# Fitting a helical minibinder to an FeS cluster biogenesis protein

How can a small protein cover exposed aromatic rings while also satisfying the charged side chains and backbone groups beside them? Burying a ring shields it from water, but burying a polar group is costly unless it gains a partner. That is the problem posed by this site on an FeS cluster biogenesis domain-containing protein from Ruminococcus. All structures and outcomes here are computed predictions, and none has been measured.

Target sequence: MKDNRYVKELEQKLLEFCKEIKKIYLISVKVDTMGELTSFKFGLIVDDSIKSTSELAGNLYFNIDCELPFDLVIYTQTEFDGLRGEIGTFAWKIDNSGTVLYG

Starting binder, 63 residues: NPSSSSSASRARKLRQLRRFYDRYLRYQARRASGEGGDAAEDEEDEQFFKAMLYMAALLLASQ

Predicted complex (target, then binder):
């Protein structure tokens, strides 16, 4: 799935729009009965200069167009590093089961 | 190709908002049932709802 056209396009658009991105994970995908991608979820690790990851996500959703629905989960580097070792957090799930696309 | 891209892009943003509203309804139902939720799922959902509020505000301001 990391080589899927829509996954690669979203990765490129995110990197062009947001220079603060340090790492991108593919967290999960949904496929139809034919095995074709229908939606996907990215994890973004961003520089600590980002003050509100929710506001950043809203700006990315607004400014980035993708033919398929996509979901973003965003952490600053410090937030991610603080949570990724705690079993049961979403950051832990990303770190243990996500596929690195960039970084 | 601003006019065709703009119209299709707005439709896809509205599709995203509908997906998030449906997700909000499921989150509300899960909380109301009193059954224990997955902490990771709750964390993810709460980030999504905040991000959607920002996106919706931007979409409204752009009209």
């Amino acid at each position: 799935m990391k080589d899927n056209r829509y996954v690669k396009e979203l990765e490129q658009k995110l990197l062009e729009f947001c220079k603060e991105i340090k790492k991108i994970y593919l967290i999960s995908v949904k496929v139809d009965t034919m095995g074709e991608l229908t939606s996907f979820k990215f994890g973004l690790i961003v520089d600590d200069s980002i003050k509100s990851t929710s506001e950043l996500a809203g700006n990315l959703y607004f400014n980035i167009d993708c033919e398929l629905p996509f979901d973003l989960v965003i952490y600053t580097q410090t937030e991610f590093d603080g949570l990724r070792g705690e079993i049961g957090t979403f950051a832990w799930k990303i770190d243990n089961s996500g596929t690195v696309l960039y970084g | 190709n601003p006019s065709s891209s703009s119209s299709a892009s707005r439709a896809r943003k509205l599709r995203q908002l509908r997906r998030f509203y449906d997700r909000y309804l499921r989150y509300q139902a899960r909380r109301a049932s009193g059954e224990g939720g997955d902490a990771a799922e709750d964390e993810e959902d709460e980030q999504f709802f905040k991000a959607m509020l920002y996106m919706a505000a931007l979409l409204l301001a752009s009209q």

The binder's first helix lies along the target's Asp65 to Asp71, while its second runs from the target's Phe90 to Tyr61 and Phe62. Each trial mutates the incumbent, the best design so far. Mutations always refer to the binder.

## The aromatic patch and the second helix

What is the predicted binding verdict on S4P, M55F and L59I together? Binder Ser4 has no steady target contact, Met55 rests on the target's Tyr61 and Phe62, and Leu59 on Phe62.

Favorable: predicted binding is stronger, and this variant becomes the incumbent. Pro4 makes no steady contact, Phe55 and Ile59 keep their predecessors' partners, and binder Ala51 loses its packing. A ring at 55 may suit the target's aromatic pair, but the three mutations share the credit.

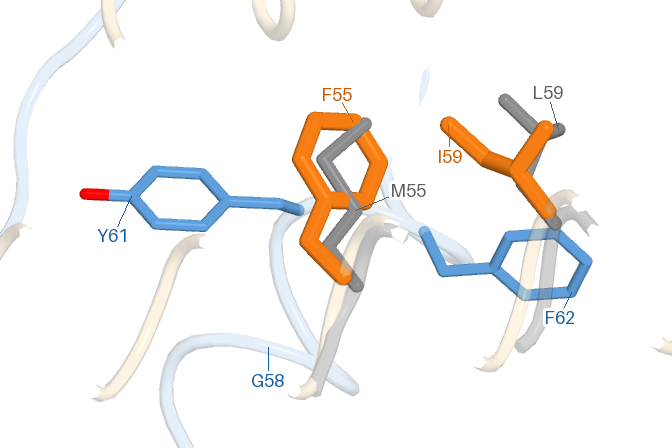
M55F and L59I near the target's Gly58, Tyr61 and Phe62, with old side chains in gray, new ones in orange and target residues in blue. Dashes in these pictures mark polar contacts in a single prediction; some don't hold up in repeat predictions, and the text doesn't count them.

Is F55S harmful or helpful? It replaces the ring lying against the target's Tyr61 and Phe62 with a small, polar side chain.

Very harmful, by prediction, so Phe55 stays. The variant cannot be placed on the target with confidence. Serine probably leaves the two rings without the nonpolar cover that phenylalanine or methionine provides.

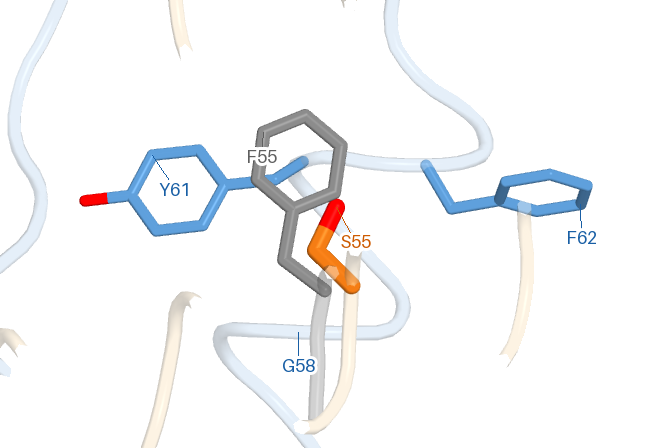
F55S beside the target's Gly58, Tyr61 and Phe62.

Is modelled binding impaired by E43N with F55Y? Binder Glu43 hydrogen-bonds to the target's Tyr75 and the backbone of Phe90, while Phe55 covers Tyr61 and Phe62.

Yes, predicted binding is impaired, and the incumbent stands. Tyr55 keeps both aromatic partners, but Asn43 holds no steady contact. The shorter side chain's lost hydrogen bonds are a plausible cause, though tyrosine's hydroxyl could also contribute.

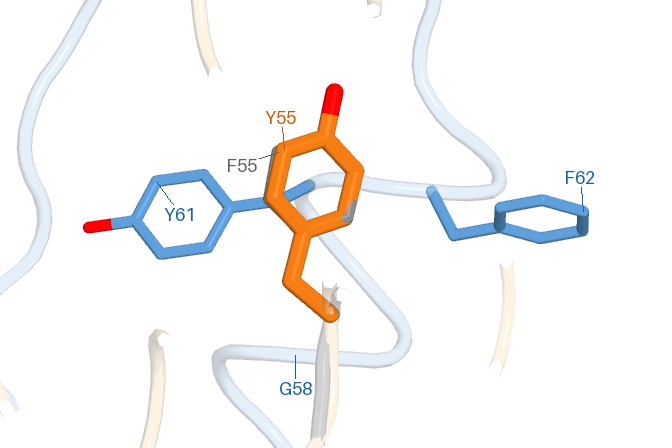
F55Y beside the target's Gly58, Tyr61 and Phe62.

Do F20M and Y54V improve complementarity with the target? Binder Phe20 leans on the target's Tyr61, and Tyr54 on Ser54 and Glu55.

Yes, modelled binding improves, and both mutations are carried forward. Met20 still meets Tyr61, and Val54 sits against the target's Glu55 and Gly58, although binder Lys13 loses a hydrogen bond. A compact valine may nestle better against the target helix, or flexible methionine may fit Tyr61 better; the trial cannot separate them.

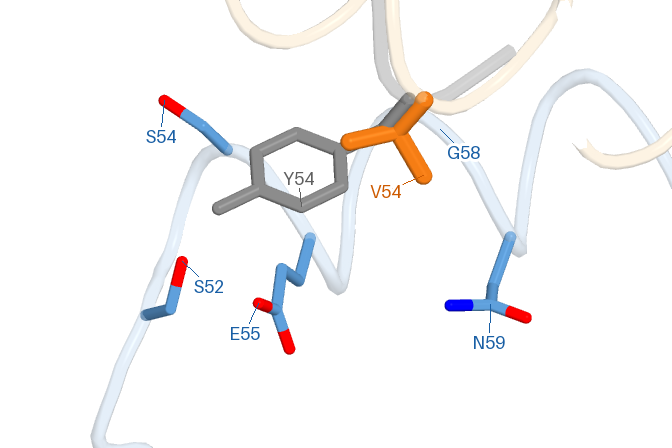
Y54V near the target's Ser54, Glu55, Gly58 and Asn59.

## Along the target's loop, strand and helix

Is the variant with Q16E and R19K predicted to bind less well than the incumbent? Binder Gln16 and Arg19 both touch the target's Pro69. Gln16 also hydrogen-bonds to the Phe70 backbone, and Arg19 forms a salt bridge with Asp71.

Yes, far less well in the prediction, and neither mutation is kept. Lys19 retains the salt bridge and takes up a bond to the Phe70 backbone, but Glu16 has no steady contact, and neither packs on Pro69. Glutamate lacks glutamine's hydrogen-bond donor and brings negative charge toward an acidic region, which may explain part of the loss.

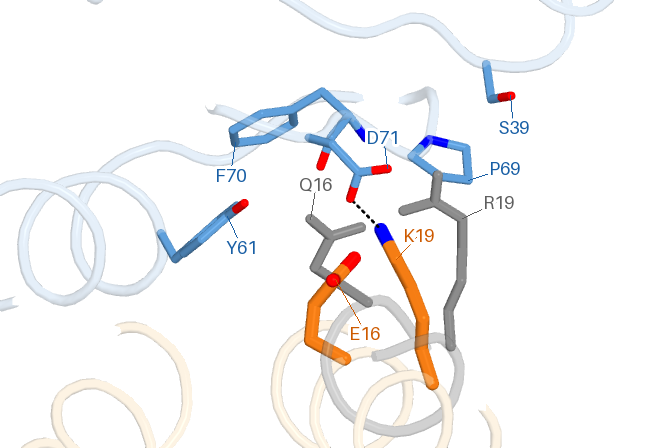
Q16E and R19K near the target's Tyr61, Pro69, Phe70 and Asp71.

How does predicted binding fare with K13F and F55M? Binder Lys13 lies against the target's Phe62, and Phe55 against Tyr61 and Phe62.

Unfavorably: computed binding is much weaker, so the incumbent remains. Met55 touches both rings, but Phe13 finds no steady partner. Binder Ser9 and Arg12 now bond to the Phe62 backbone, while Gln16 loses its hydrogen bond and Met20 and Ser62 lose their packing. The first helix seems to shift, and either mutation could be responsible.

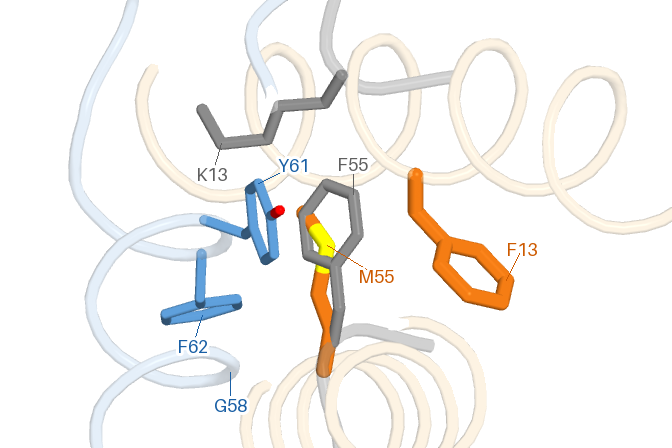
K13F and F55M near the target's Gly58, Tyr61 and Phe62.

Do K50R and L58K help or harm? Binder Lys50 only grazes the target's Ser54, while Leu58 rests on Asn59 and Phe62.

Neither, the prediction suggests, and they are not adopted. Arg50 stays peripheral. Lys58 keeps leucine's partners, reaches the target's Gly58 and hydrogen-bonds to Asn59. Its carbon chain probably stands in for leucine, while the new bond may merely replace one to water.

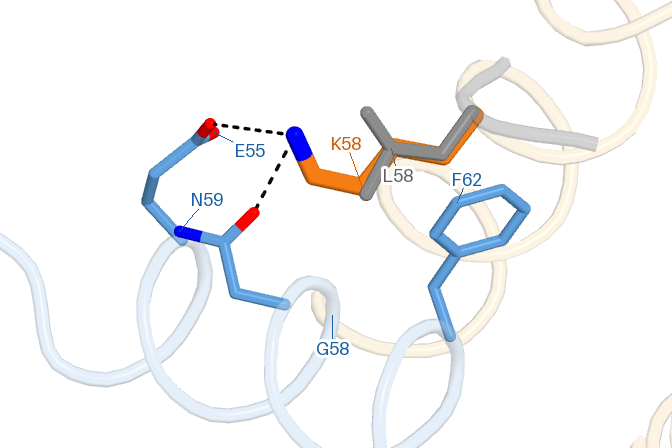
L58K near the target's Glu55, Gly58, Asn59 and Phe62.

Does F48W impair computed binding? In the incumbent, binder Phe48 just brushes the target's Tyr61 and Asp71.

Yes, binding is predicted to weaken, and tryptophan is set aside. Trp48 presses against Asp71, and binder Gln47 gains contact with the target's Val73. More contact need not help: the larger ring may crowd a carboxylate that prefers water or a positive partner.

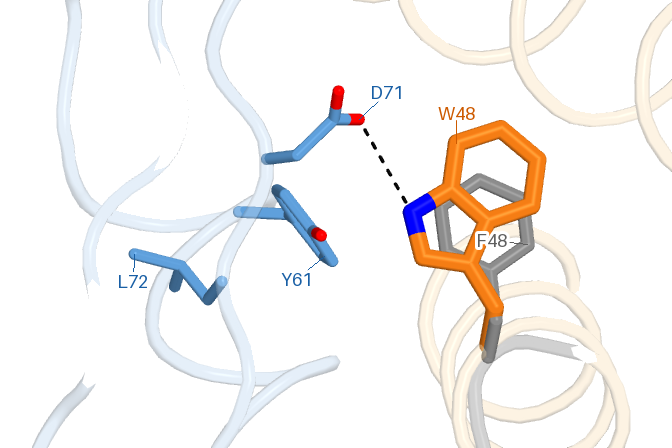
F48W near the target's Tyr61, Asp71 and Leu72.

Do Q16L, K50I and A51F make a better fit? Binder Gln16 touches the target's Pro69 and bonds to the Phe70 backbone. Lys50 skims the target's Ser54, and Ala51 lies lightly against Ser54, Ala57, Gly58 and Tyr61.

No, modelled binding worsens sharply, and all three are dropped. No reliable bound arrangement emerges, so the reasons are conjecture. Leucine cannot make glutamine's hydrogen bond, and phenylalanine may be too large for alanine's space.

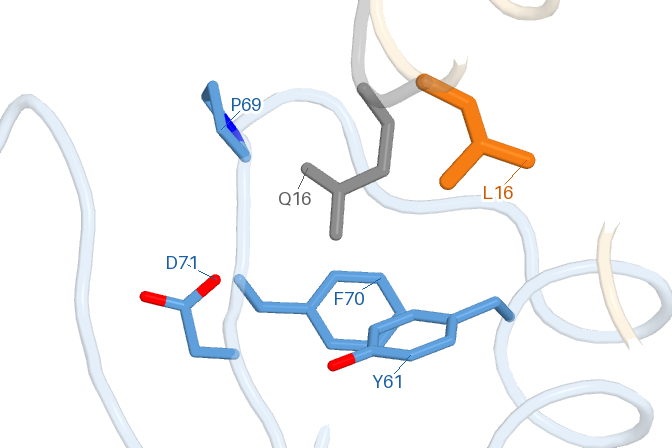
Q16L, laid onto the incumbent's pose, near the target's Tyr61, Pro69, Phe70 and Asp71.

Is the F48I variant expected to bind less well than the incumbent? The ring being replaced has only glancing contact with the target's Tyr61 and Asp71.

No, it is predicted to bind better and becomes the incumbent. Ile48 itself has no steady target contact, but binder Lys13 regains its bond to the Phe62 backbone, and Glu43 packs against the target's Tyr75. Together with the tryptophan result, this suggests that less bulk here lets other residues settle.

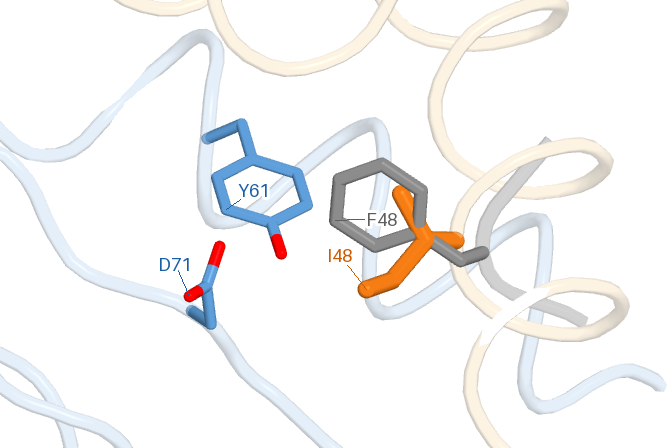
F48I near the target's Tyr61 and Asp71.

## The binder's loop and the flanks of the interface

What is the verdict on D38S? Binder Asp38 sits in the loop between the helices, with no lasting target contact.

Indifferent: predicted binding hardly changes, and Asp38 stays. Ser38 is equally detached, and binder Glu43 loses its packing on the target's Phe90 without evident cost. The charge at 38 is probably too remote to matter.

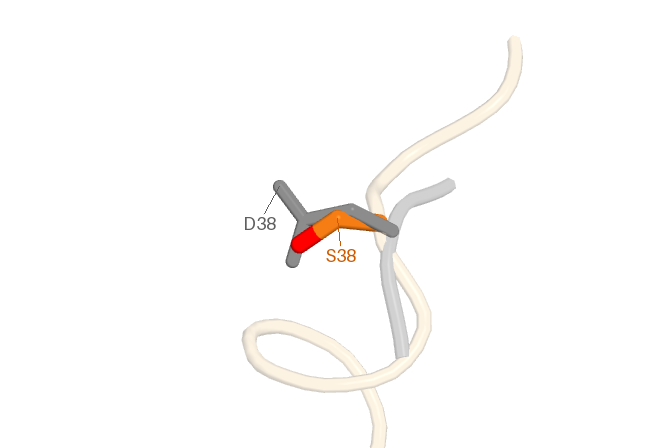
D38S, with no target residue close enough to be drawn.

Is K13Q helpful or harmful? Binder Lys13 both packs against the target's Phe62 and hydrogen-bonds to its backbone.

Apparently neither, as computed, so lysine is retained. Gln13 gives up the packing but keeps the hydrogen bond, suggesting that a neutral donor serves as well as a charged one.

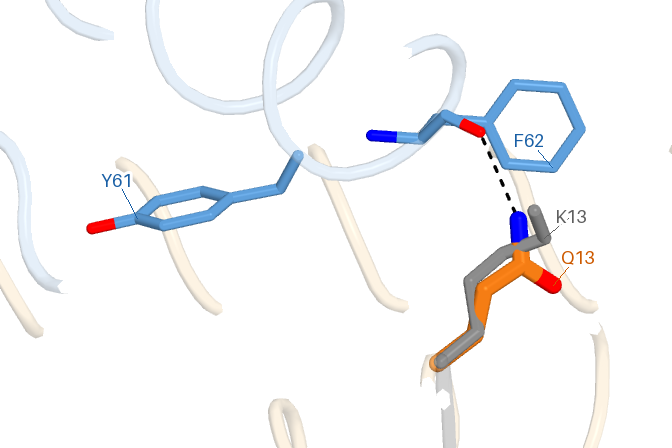
K13Q beside the target's Tyr61 and Phe62.

Is modelled binding impaired by R19E, F55Y and S62A? Binder Arg19 touches the target's Pro69 and pairs with Asp71, Phe55 covers Tyr61 and Phe62, and Ser62 touches Phe62.

Yes, severely in the prediction, and the incumbent holds. All three new residues keep their packing partners, but the salt bridge disappears. Glu19 facing the like-charged Asp71 is a likely culprit, although Tyr55, now seen in a second weaker variant, may add to the damage.

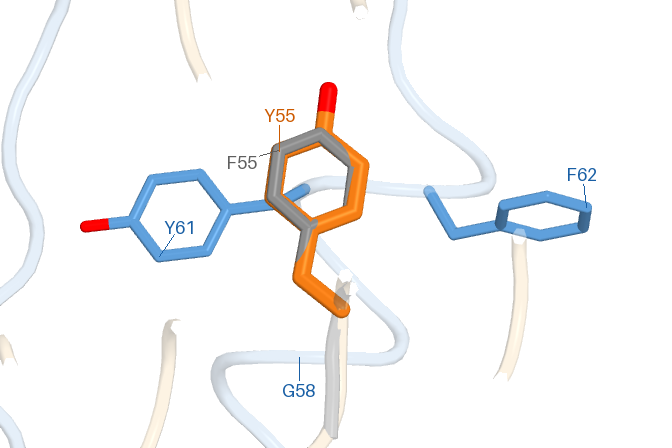
F55Y against the target's Gly58, Tyr61 and Phe62.

Do S9A, Y21R and A39P improve complementarity? Binder Ser9 grazes the target's Asp65, Ala39 grazes Gly88, and Tyr21 has no steady contact.

No, expected binding is about the same, and none is kept. Ala9 and Pro39 make the same light contacts, and Arg21 finds no partner. These positions probably lie too far toward the margins to contribute much.

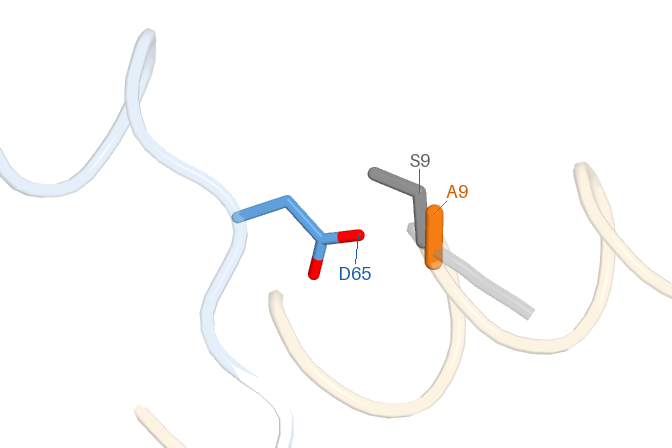
S9A beside the target's Asp65.

Is the variant with S9A alone predicted to bind less well than the incumbent? The mutation removes the hydroxyl from a residue that only brushes the target's Asp65.

No, it is predicted to bind about as well, and Ser9 remains. Ala9 brushes the same residue, so the hydroxyl appears dispensable.

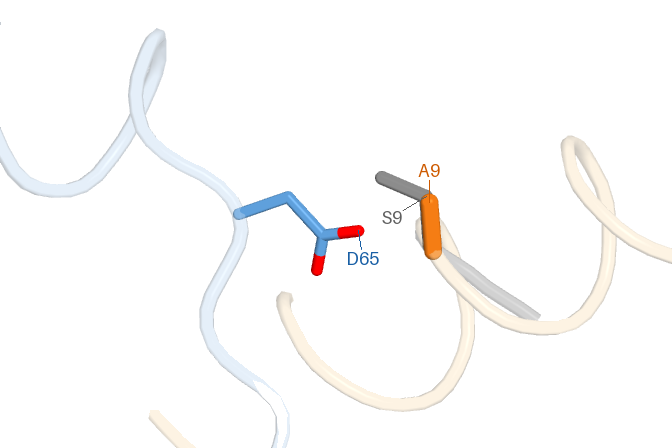
S9A on its own, near the target's Asp65.

What is the computed binding verdict on K13Q with E46L? Binder Lys13 packs on and bonds to the target's Phe62, whereas Glu46 has no steady partner.

There is no real change in predicted binding, and the incumbent stays. Gln13 again keeps just the backbone hydrogen bond. Leu46 stays clear of the target, so its nonpolar surface presumably adds nothing to the interface.

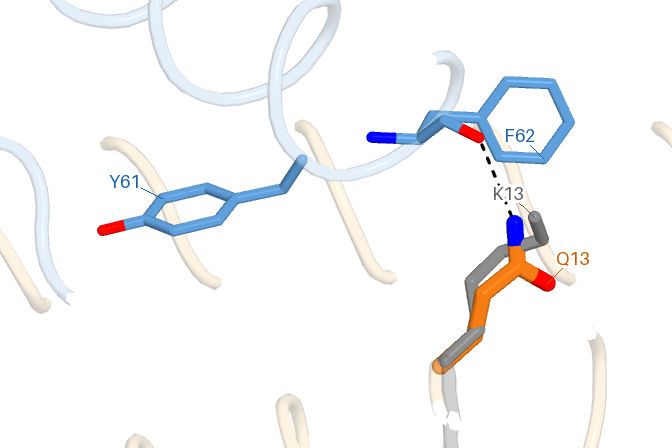
K13Q near the target's Tyr61 and Phe62.

## What the target wants from a binder

The best design carries S4P, F20M, F48I, Y54V, M55F and L59I. It is predicted to bind far better than the start, with a confidently modelled interface.

Final sequence: NPSPSSSASRARKLRQLRRMYDRYLRYQARRASGEGGDAAEDEEDEQIFKAMLVFAALILASQ

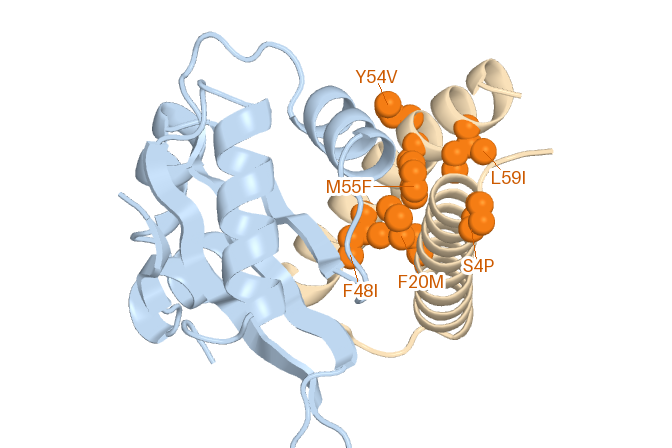
The final complex, with the target in pale blue, the binder in pale orange and side chains that differ from the start as orange spheres.

The predictions favor nonpolar cover for the target's Tyr61 and Phe62, centered on binder Phe55 and flanked by Met20 and Ile59. Serine at 55 is highly unfavorable, while tyrosine is suspect but never tried alone. The favored design also keeps compact side chains at binder positions 51 and 54, facing the target helix, and isoleucine rather than a ring at 48.

Around that patch, the predictions favor matched polar partners: binder Gln16 for the target's Phe70 backbone, Arg19 for Asp71, and Glu43 for Tyr75 and the Phe90 backbone, though each is changed only alongside other mutations. Position 13 accepts either lysine or glutamine as a donor to the Phe62 backbone. Binder Arg12 and Glu44 form salt bridges with the target's Asp65 and Lys41, and Ala40 and Gln47 bond to its backbone, but their importance is untested. Binder positions 9, 21, 38, 39 and 46 appear tolerant, as does 58 with lysine.

The predictions argue against acidic residues at binder positions 16 and 19, against giving up the hydrogen bonds at 16 and 43, and against extra bulk at 48 or, less certainly, at 51.